User: The target is ribosomal protein L26 from Hamiltosporidium, or possibly one domain of it: MKFNKQVSSSRRKNRKRHFNASEEDRTKTMKCTLSKELRSLYGMRALPICVNDTVEVMRGQFKSIKGRVVEVIYKTYKVHVESCEVTKKSGQKVFMPIYYSNLRIHKLHIDEERMSYINRMVQSKKKVVEITSDTRLEVQ

The starting design is a 67-residue minibinder: SVLEYNLMLLPNARALRRLQARRVRRARAAGDPEMAREHAETRRDLSHLIRMVLRNLPREVRKRLPQ

Predicted complex (target, then binder):
């Protein structure tokens, strides 16, 4: 059956594209979940991670630690976060690279470039996450 | 649409900013100055967002907004 062979070829091709993707394409892939309050505010579940965002680590050795994003490493899909450091045997401190899916955005760094990106994303998507009853703003 | 999104985002940001002002007062009354400072920062960030949203609205739309 020729149809299944096309699917198999697409699988191999998709793996190659994922690892060889340009920085721009990887930016679109490296989306981190927003906190509940941010989801209610922006009406979005996730946004691409940027330098200077404040994130919370959701898994691993640094679980529950919040820190500012220092660097985004698109080649390996990992992020350096402030306060997420390990000490080598030499005594040198280095950032522990954290895979983007283990992060949740707690504060967004908002500037004109970031807002422009959000507006373009809204314009291009068929389904924009609306502000729904599930993501209502908390009012005390 | 982009216009509809920003018209929806504006009241959400204003509501959350009012909530942060209340949170600052509560944290100060509870003797928690670090929490008060954190909420005050969030309030200032929301004021920045509100200014950016308003600047991106067409002038005709801004004139029709409630004052």
């Amino acid at each position: 059956m020729k149809f299944n062979k096309q699917v198999s070829s697409s699988r191999r091709k998709n793996r190659k594209r994922h690892f060889n993707a340009s920085e721009e394409d990887r930016t679109k892939t490296m989306k981190c979940t927003l906190s509940k309050e941010l989801r209610s505010l922006y009406g979005m579940r996730a946004l691409p991670i940027c330098v200077n965002d404040t994130v919370e680590v959701m898994r691993g050795q640094f679980k529950s630690i919040k820190g500012r994003v220092v660097e985004v490493i698109y080649k390996t899909y990992k992020v350096h976060v402030e306060s997420c450091e390990v000490t080598k045997k030499s005594g040198q401190k280095v950032f522990m690279p954290i895979y983007y899916s283990n992060l949740r955005i707690h504060k967004l760094h908002i500037d004109e470039e970031r807002m422009s990106y959000i507006n373009r994303m809204v314009q291009s998507k068929k389904k924009v996450v609306e502000i729904t009853s599930d993501t209502r703003l908390e009012v005390q | 649409s982009v216009l509809e999104y920003n018209l929806m985002l504006l009241p959400n940001a204003r509501a959350l900013r009012r909530l942060q002002a209340r949170r600052v007062r509560r944290a100060r009354a509870a003797g928690d100055p670090e929490m008060a400072r954190e909420h005050a920062e969030t309030r200032r960030d929301l004021s920045h967002l509100i200014r950016m949203v308003l600047r991106n609205l067409p002038r005709e739309v801004r004139k029709r907004l409630p004052q």

Where does it sit?

Model: Binder helix 1 runs along target Glu37, Leu41, Tyr42, Asn119 and Val122, while helix 2 covers the stretch around target Lys107 to Glu112. Nonpolar contacts fill the middle, with salt bridges at the edges. All structures and effects here come from computation, not measurement.

User: What happens with p.Val2Ile, p.Tyr5Asn and p.Leu19Lys in the binder?

Model: Computed binding goes down sharply. Binder Tyr5 hydrogen-bonds to the backbone of target Tyr42 and rests against Tyr42, Met44, Ile118 and Val122. The smaller Asn keeps only Val122, Ile2 hardly reaches the target, and the binder moves. Losing the ring is a likely cause.

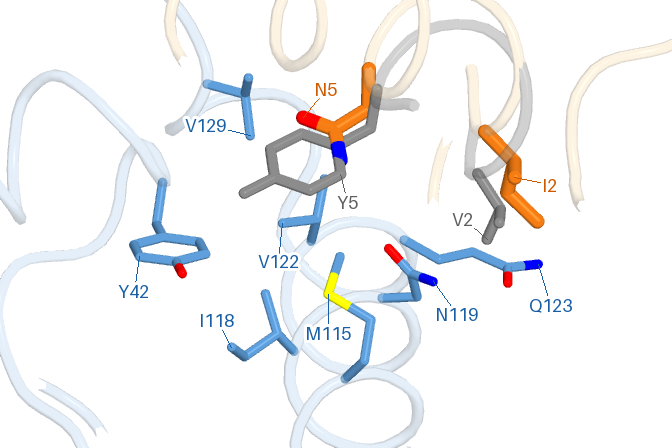
The p.Tyr5Asn and p.Val2Ile edits near target Tyr42, Val122 and Gln123, with old side chains gray, new ones orange and target residues blue. Only one of the repeated predictions is pictured each time, with dashes for its possible hydrogen bonds; the text follows the consensus of the predictions, so the two can differ.

User: What about p.Ser1Ile, p.Asn12Ser and p.Arg55Tyr?

Model: They are predicted to weaken binding greatly, leaving no reliable placement. In the parent sequence, Asn12 touches target Leu41 and Arg55 forms a salt bridge with target Glu112, which uncharged Tyr cannot do.

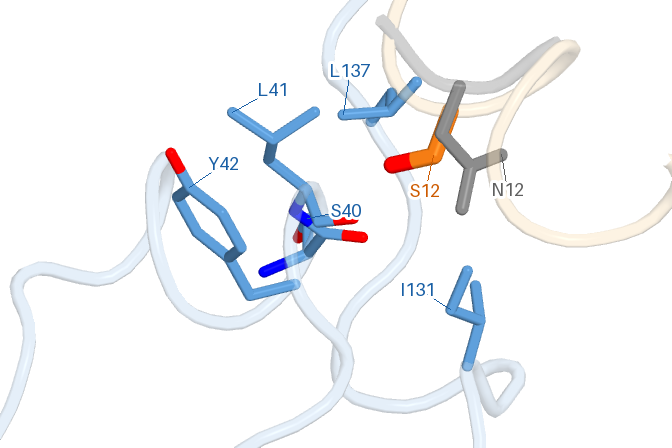
The p.Asn12Ser edit, overlaid on the parent pose, near target Ser40 and Leu41.

User: And p.Tyr5Thr, p.Leu19Ile and p.Glu38Trp?

Model: Predicted affinity decreases. Thr5 retains only target Val122, the binder shifts, and its Asn6 loses a hydrogen bond to target Asn119. Trp38 gains contacts around target Lys107, apparently too little to compensate.

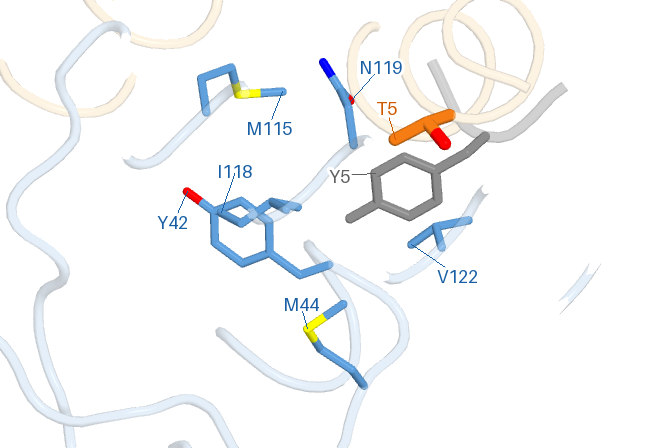
The p.Tyr5Thr edit near target Tyr42, Met44 and Val122.

User: How do p.Leu9Arg, p.Leu49Ala and p.Arg55Met fare?

Model: This variant is predicted to impair binding severely, and its position is uncertain. Both leucines normally lie against target Tyr42. Arg brings charge to that nonpolar patch, Ala shortens the reach, and Met55 cannot form the salt bridge, so any could contribute.

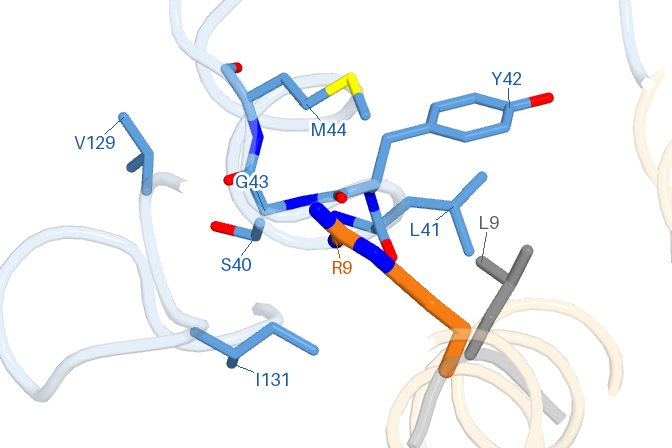
The p.Leu9Arg edit, overlaid on the parent pose, near target Leu41 and Tyr42.

User: What follows from p.Asn12Phe, p.Arg22Glu and p.Leu49Val?

Model: Computed binding goes down steeply, with no dependable pose. Binder Arg22 has no stable contact to lose, so suspicion falls on a bulky ring beside target Leu41 or a shorter side chain at target Tyr42.

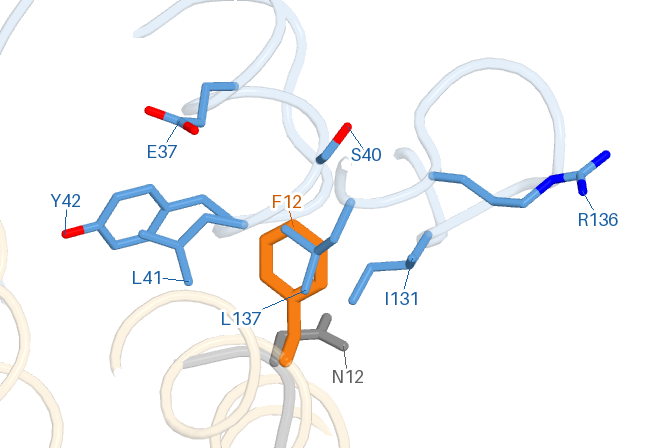
The p.Asn12Phe edit, overlaid on the parent pose, near target Ser40 and Leu41.

User: What do p.Val2Asn, p.Arg23Tyr and p.Arg26Tyr do?

Model: Predicted affinity decreases greatly. Tyr23 gives up the salt bridge to target Glu37, and Asn2 keeps target Asn119 but not Gln123. Binder Tyr5 also loses target Met44, and Asn6 its hydrogen bond, suggesting that helix 1 loosens at both ends.

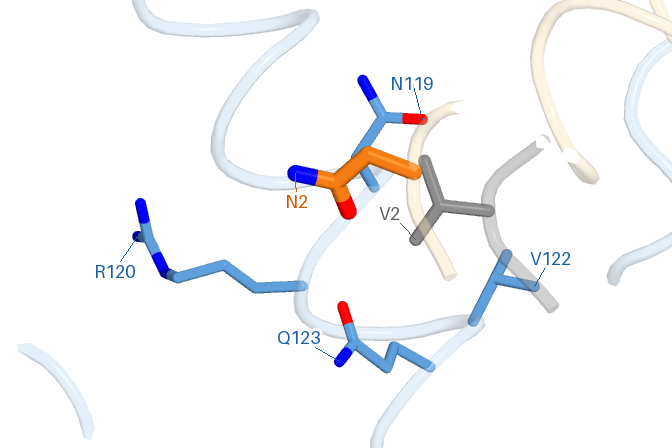
The p.Val2Asn edit near target Asn119 and Gln123.

User: And p.Tyr5His, p.Leu16Ile and p.Arg55Glu?

Model: They are predicted to weaken binding substantially, and the binder has no clear placement. His is shorter and more polar than Tyr, while Glu55 would put a negative charge where Arg pairs with target Glu112.

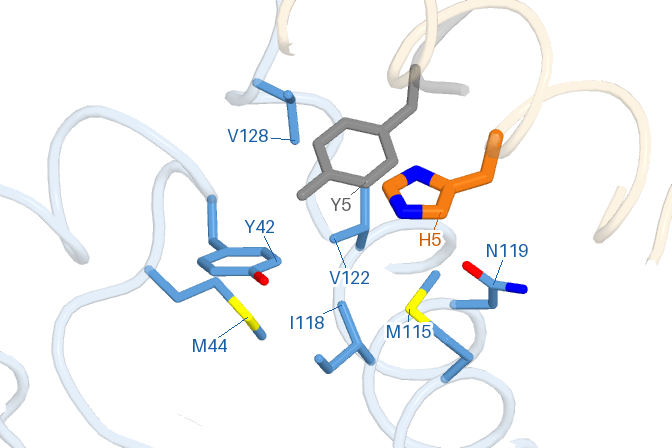
The p.Tyr5His edit near target Tyr42, Met44 and Ile118.

User: What about p.Ser1Ala, p.Leu19Asp and p.Arg55Gln?

Model: Computed binding goes down. Ala1 reaches target Lys126, but Gln55 loses the pairing with target Glu112, and Asp19 sits near target Glu37. Both acids probably disfavor these edits, one losing a partner and the other meeting a like charge.

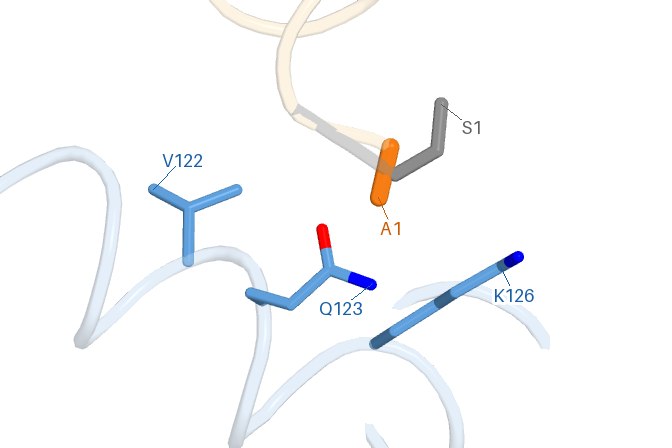
The p.Ser1Ala edit near target Val122, Gln123 and Lys126.

User: How about p.Arg22Gln, p.Glu41Trp and p.Leu49Met?

Model: The variant is predicted to impair binding. Met49 extends from target Tyr42 to Leu41 and Ile110, but binder Trp41 abandons the salt bridge to target Lys107. Binder His48 also loses its hydrogen bond to the target Ile110 backbone. These polar losses may outweigh the extra packing.

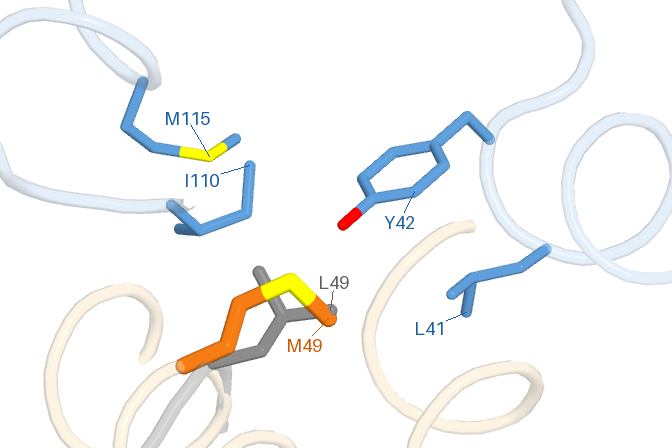
The p.Leu49Met edit near target Leu41, Tyr42 and Ile110.

User: What happens with p.Val2Ser, p.Leu16Phe and p.Asn56Gln?

Model: Predicted affinity increases, and this becomes the parent sequence. Phe16 meets target Glu37 and Leu41 as Leu did, perhaps covering them more fully. Ser2 keeps only target Asn119, Gln56 makes no lasting contact, and binder Asn6 loses its hydrogen bond, so the contacts do not readily explain the gain.

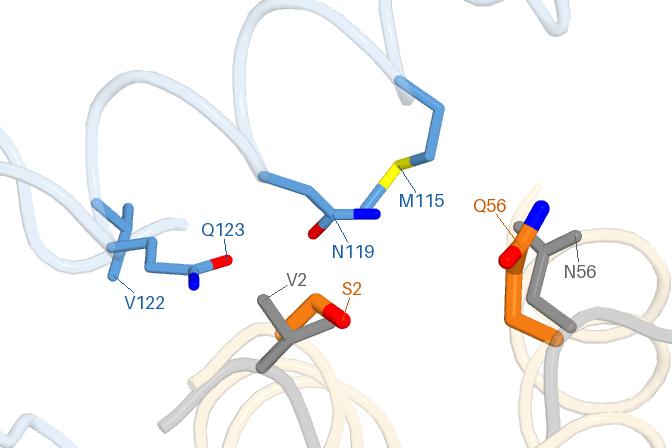
The p.Val2Ser and p.Asn56Gln edits near target Met115, Asn119 and Gln123.

User: And p.Leu9Tyr, p.Arg23Tyr and p.His48Phe?

Model: Computed binding goes down heavily, with no trustworthy pose. Tyr may crowd the space Leu9 fills among target Leu41, Tyr42 and Met115. The other edits remove the groups that bond to target Glu37 and the Ile110 backbone.

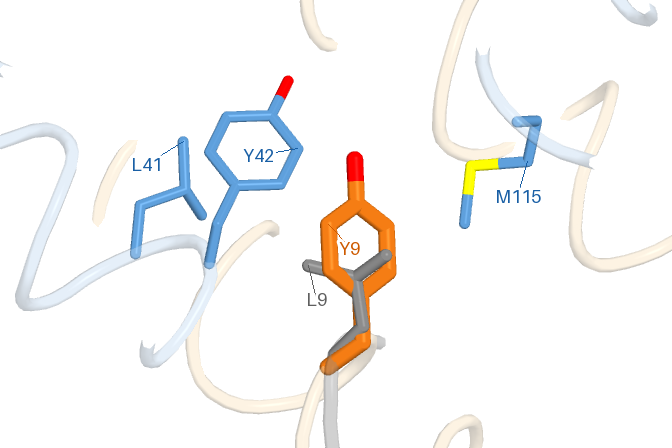
The p.Leu9Tyr edit, overlaid on the parent pose, near target Leu41, Tyr42 and Met115.

User: What about p.Ser2Gln, p.His48Ala and p.Leu49Met?

Model: These are predicted to weaken binding. Gln2 still touches target Asn119 and Met49 again spreads further, but Ala48 cannot hydrogen-bond to target Ile110, and binder Tyr5 loses target Met44. Both Met49 variants lack the His48 bond, so Met itself is hard to judge.

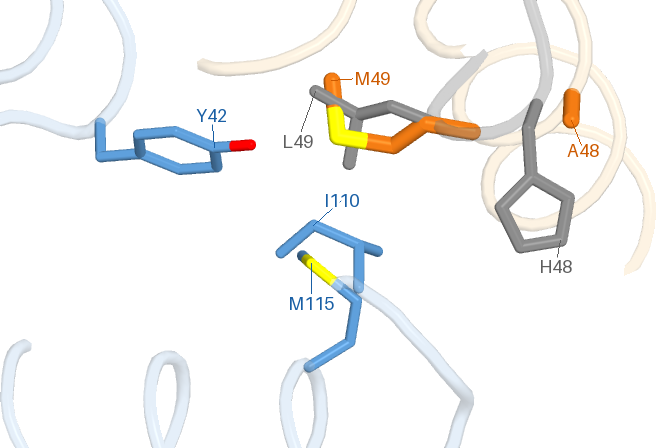
The p.Leu49Met and p.His48Ala edits near target Tyr42, Ile110 and Met115.

User: How do p.Ser1Leu, p.Asn12Gln and p.Arg55Gly fare?

Model: Predicted affinity decreases markedly. Binder Asn12 hydrogen-bonds to the target Leu41 backbone in the parent sequence, whereas the longer Gln only grazes it. Gly55 drops the salt bridge and may destabilize its helix. The binder shifts, and Tyr5 loses packing against target Tyr42 and Met44.

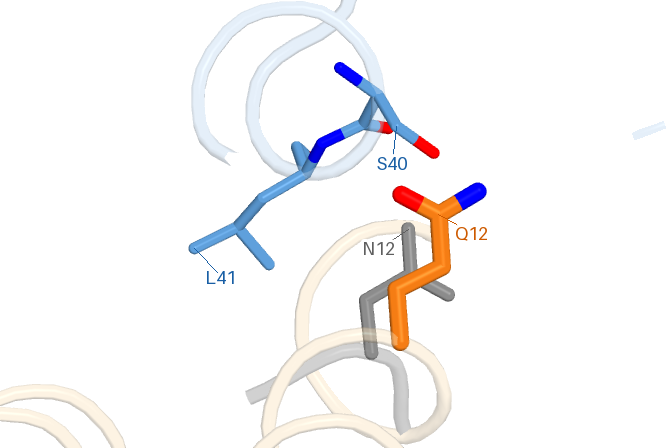
The p.Asn12Gln edit near target Ser40 and Leu41.

User: What do p.Ala13Ser, p.Phe16Trp and p.Met52Gln do?

Model: They are predicted to impair binding strongly, leaving the placement unresolved. Binder Met52 lies across target Ile110, Asp111, Glu112 and Met115, where a polar amide may fit poorly. Trp16 could also be too large beside target Leu41.

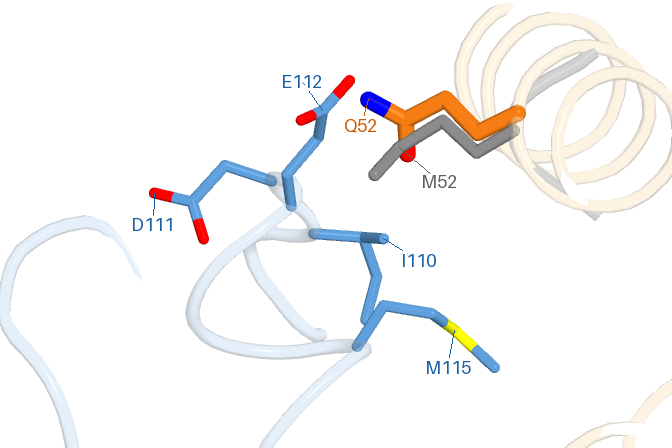
The p.Met52Gln edit, overlaid on the parent pose, near target Ile110, Glu112 and Met115.

User: And p.Arg14Tyr, p.Thr42His and p.Met52Ile?

Model: Computed binding is about unchanged, and the parent sequence stays. Ile52 keeps the same target neighbors as Met, suggesting that another nonpolar side chain serves there. Binder His42 rests against target Lys107, and Tyr14 stays off the interface.

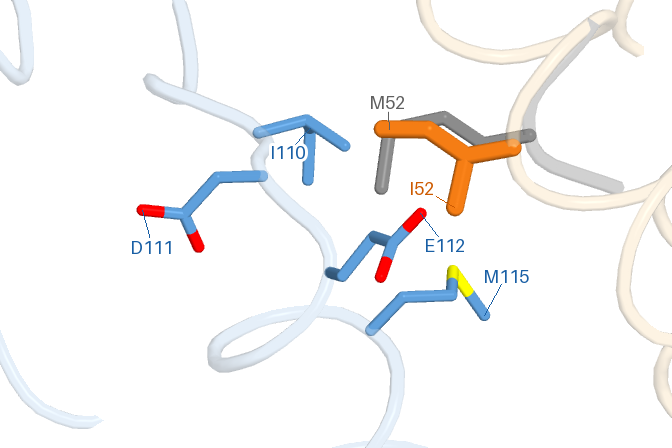
The p.Met52Ile edit near target Ile110, Asp111, Glu112 and Met115.

User: What about p.Asn6Leu, p.Met8Phe and p.Met52Ile?

Model: This combination is predicted to improve binding and becomes the parent sequence. Met8 only brushes the target, whereas Phe8 settles against target Tyr42 and Gly43, although binder Tyr5 loses its packing with Tyr42. Binder Ser2 gains a backbone hydrogen bond to target Asn119, and Leu46 reaches target Leu41. With Leu6 and Ile52 keeping their old contacts, the new ring is a plausible but unisolated cause.

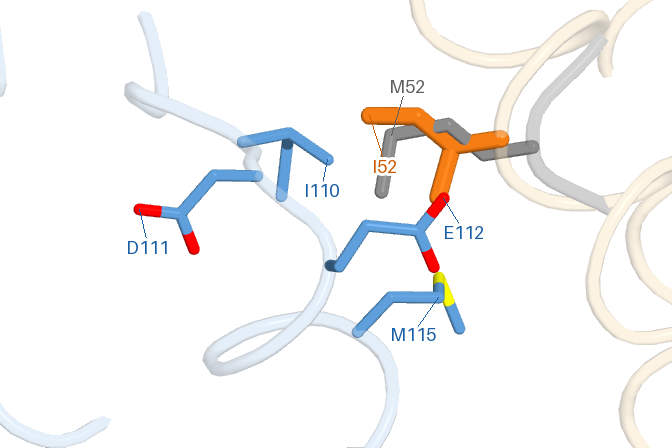
The p.Met52Ile edit beside target Ile110, Glu112 and Met115.

User: What happens with p.Glu4Asn, p.Tyr5Arg and p.Glu41Gln?

Model: Predicted affinity decreases sharply. Arg5 preserves the hydrogen bond to target Tyr42 but loses Met44, Met115 and Ile118, hinting that Tyr's nonpolar surface matters. The other edits remove salt bridges to target Lys126 and Lys107, though binder Asp45 picks up the latter.

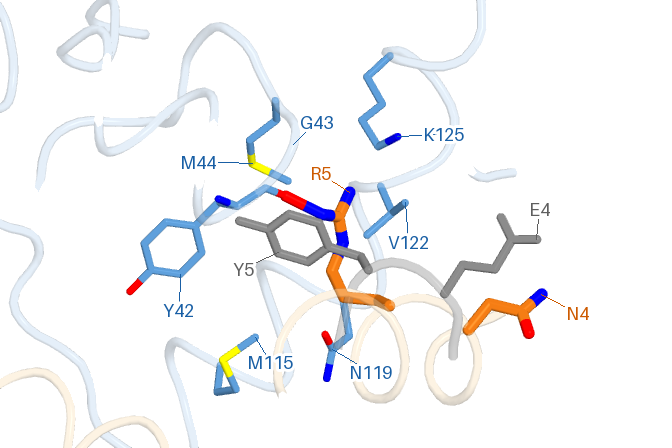
The p.Tyr5Arg and p.Glu4Asn edits near target Tyr42, Met44 and Val122.

User: And p.Ser1Gln, p.Leu3Glu and p.Arg17Tyr?

Model: Predicted affinity holds roughly level, so they are not kept. Binder residue 1 bonds to target Gln123 through its backbone, which Gln does equally well, and positions 3 and 17 have no persistent contacts.

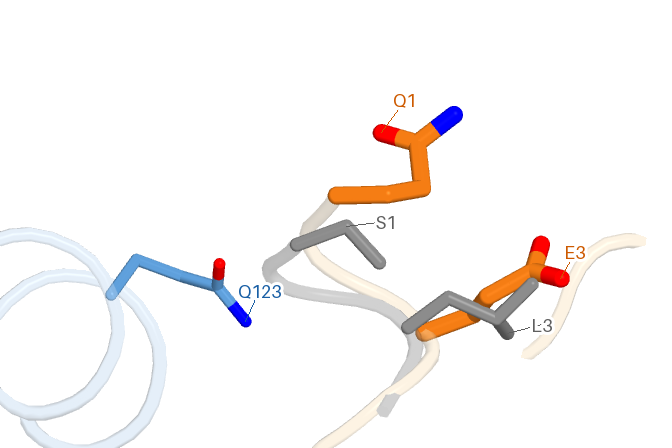
The p.Ser1Gln and p.Leu3Glu edits near target Gln123, with the parent overlaid on the new pose.

User: How about p.Glu41Gln, p.Leu46Lys and p.Arg55Asn?

Model: Computed binding goes down a long way, and no convincing pose emerges. Neutral amides replace the partners of target Lys107 and Glu112, while Lys46 puts charge where Leu meets target Leu41.

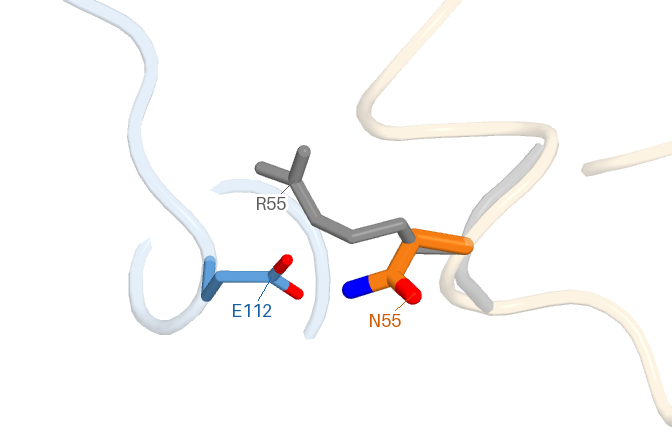
The p.Arg55Asn edit, overlaid on the parent pose, near target Glu112.

User: Which design is best overall?

Model: The one carrying p.Val2Ser, p.Asn6Leu, p.Met8Phe, p.Leu16Phe, p.Met52Ile and p.Asn56Gln. It has a confidently modelled interface and far higher predicted affinity than the start: SSLEYLLFLLPNARAFRRLQARRVRRARAAGDPEMAREHAETRRDLSHLIRIVLRQLPREVRKRLPQ

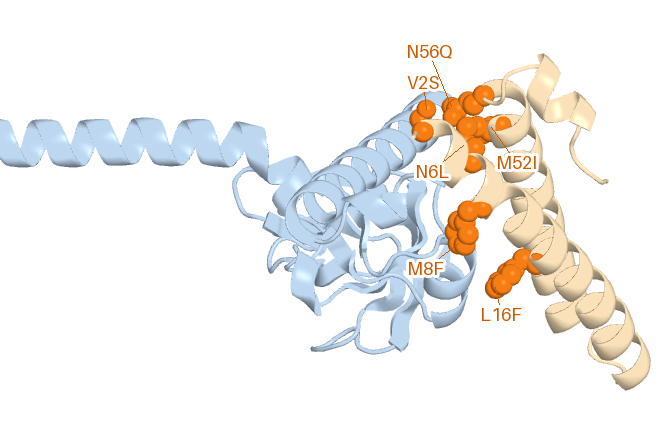
The whole final complex, with the target pale blue, the binder pale orange and side chains that differ from the start as orange spheres.

User: What does this target want from a binder?

Model: The predictions favor a nonpolar core over target Leu41, Tyr42, Ile110 and Met115: binder Leu9, Leu46 and Leu49, Phe at 8 and 16, and Ile or Met at 52. Binder Tyr5 supplies both a ring and a hydrogen bond, while Asn12 and His48 bond to the target backbone. In the best design, binder Gln56 also bonds to target Glu112 and Ser116.

At the rim they favor complementary charges: binder Arg23 and Arg55 opposite target Glu37 and Glu112, and binder Glu4 and Glu41 opposite target Lys126 and Lys107.

Every variant replacing Tyr5, Asn12 or Arg55 has lower predicted affinity, though edits always come in groups, so single effects are inferred. The predictions argue against losing those residues, putting charge in the core, or placing acids beside the target's glutamates.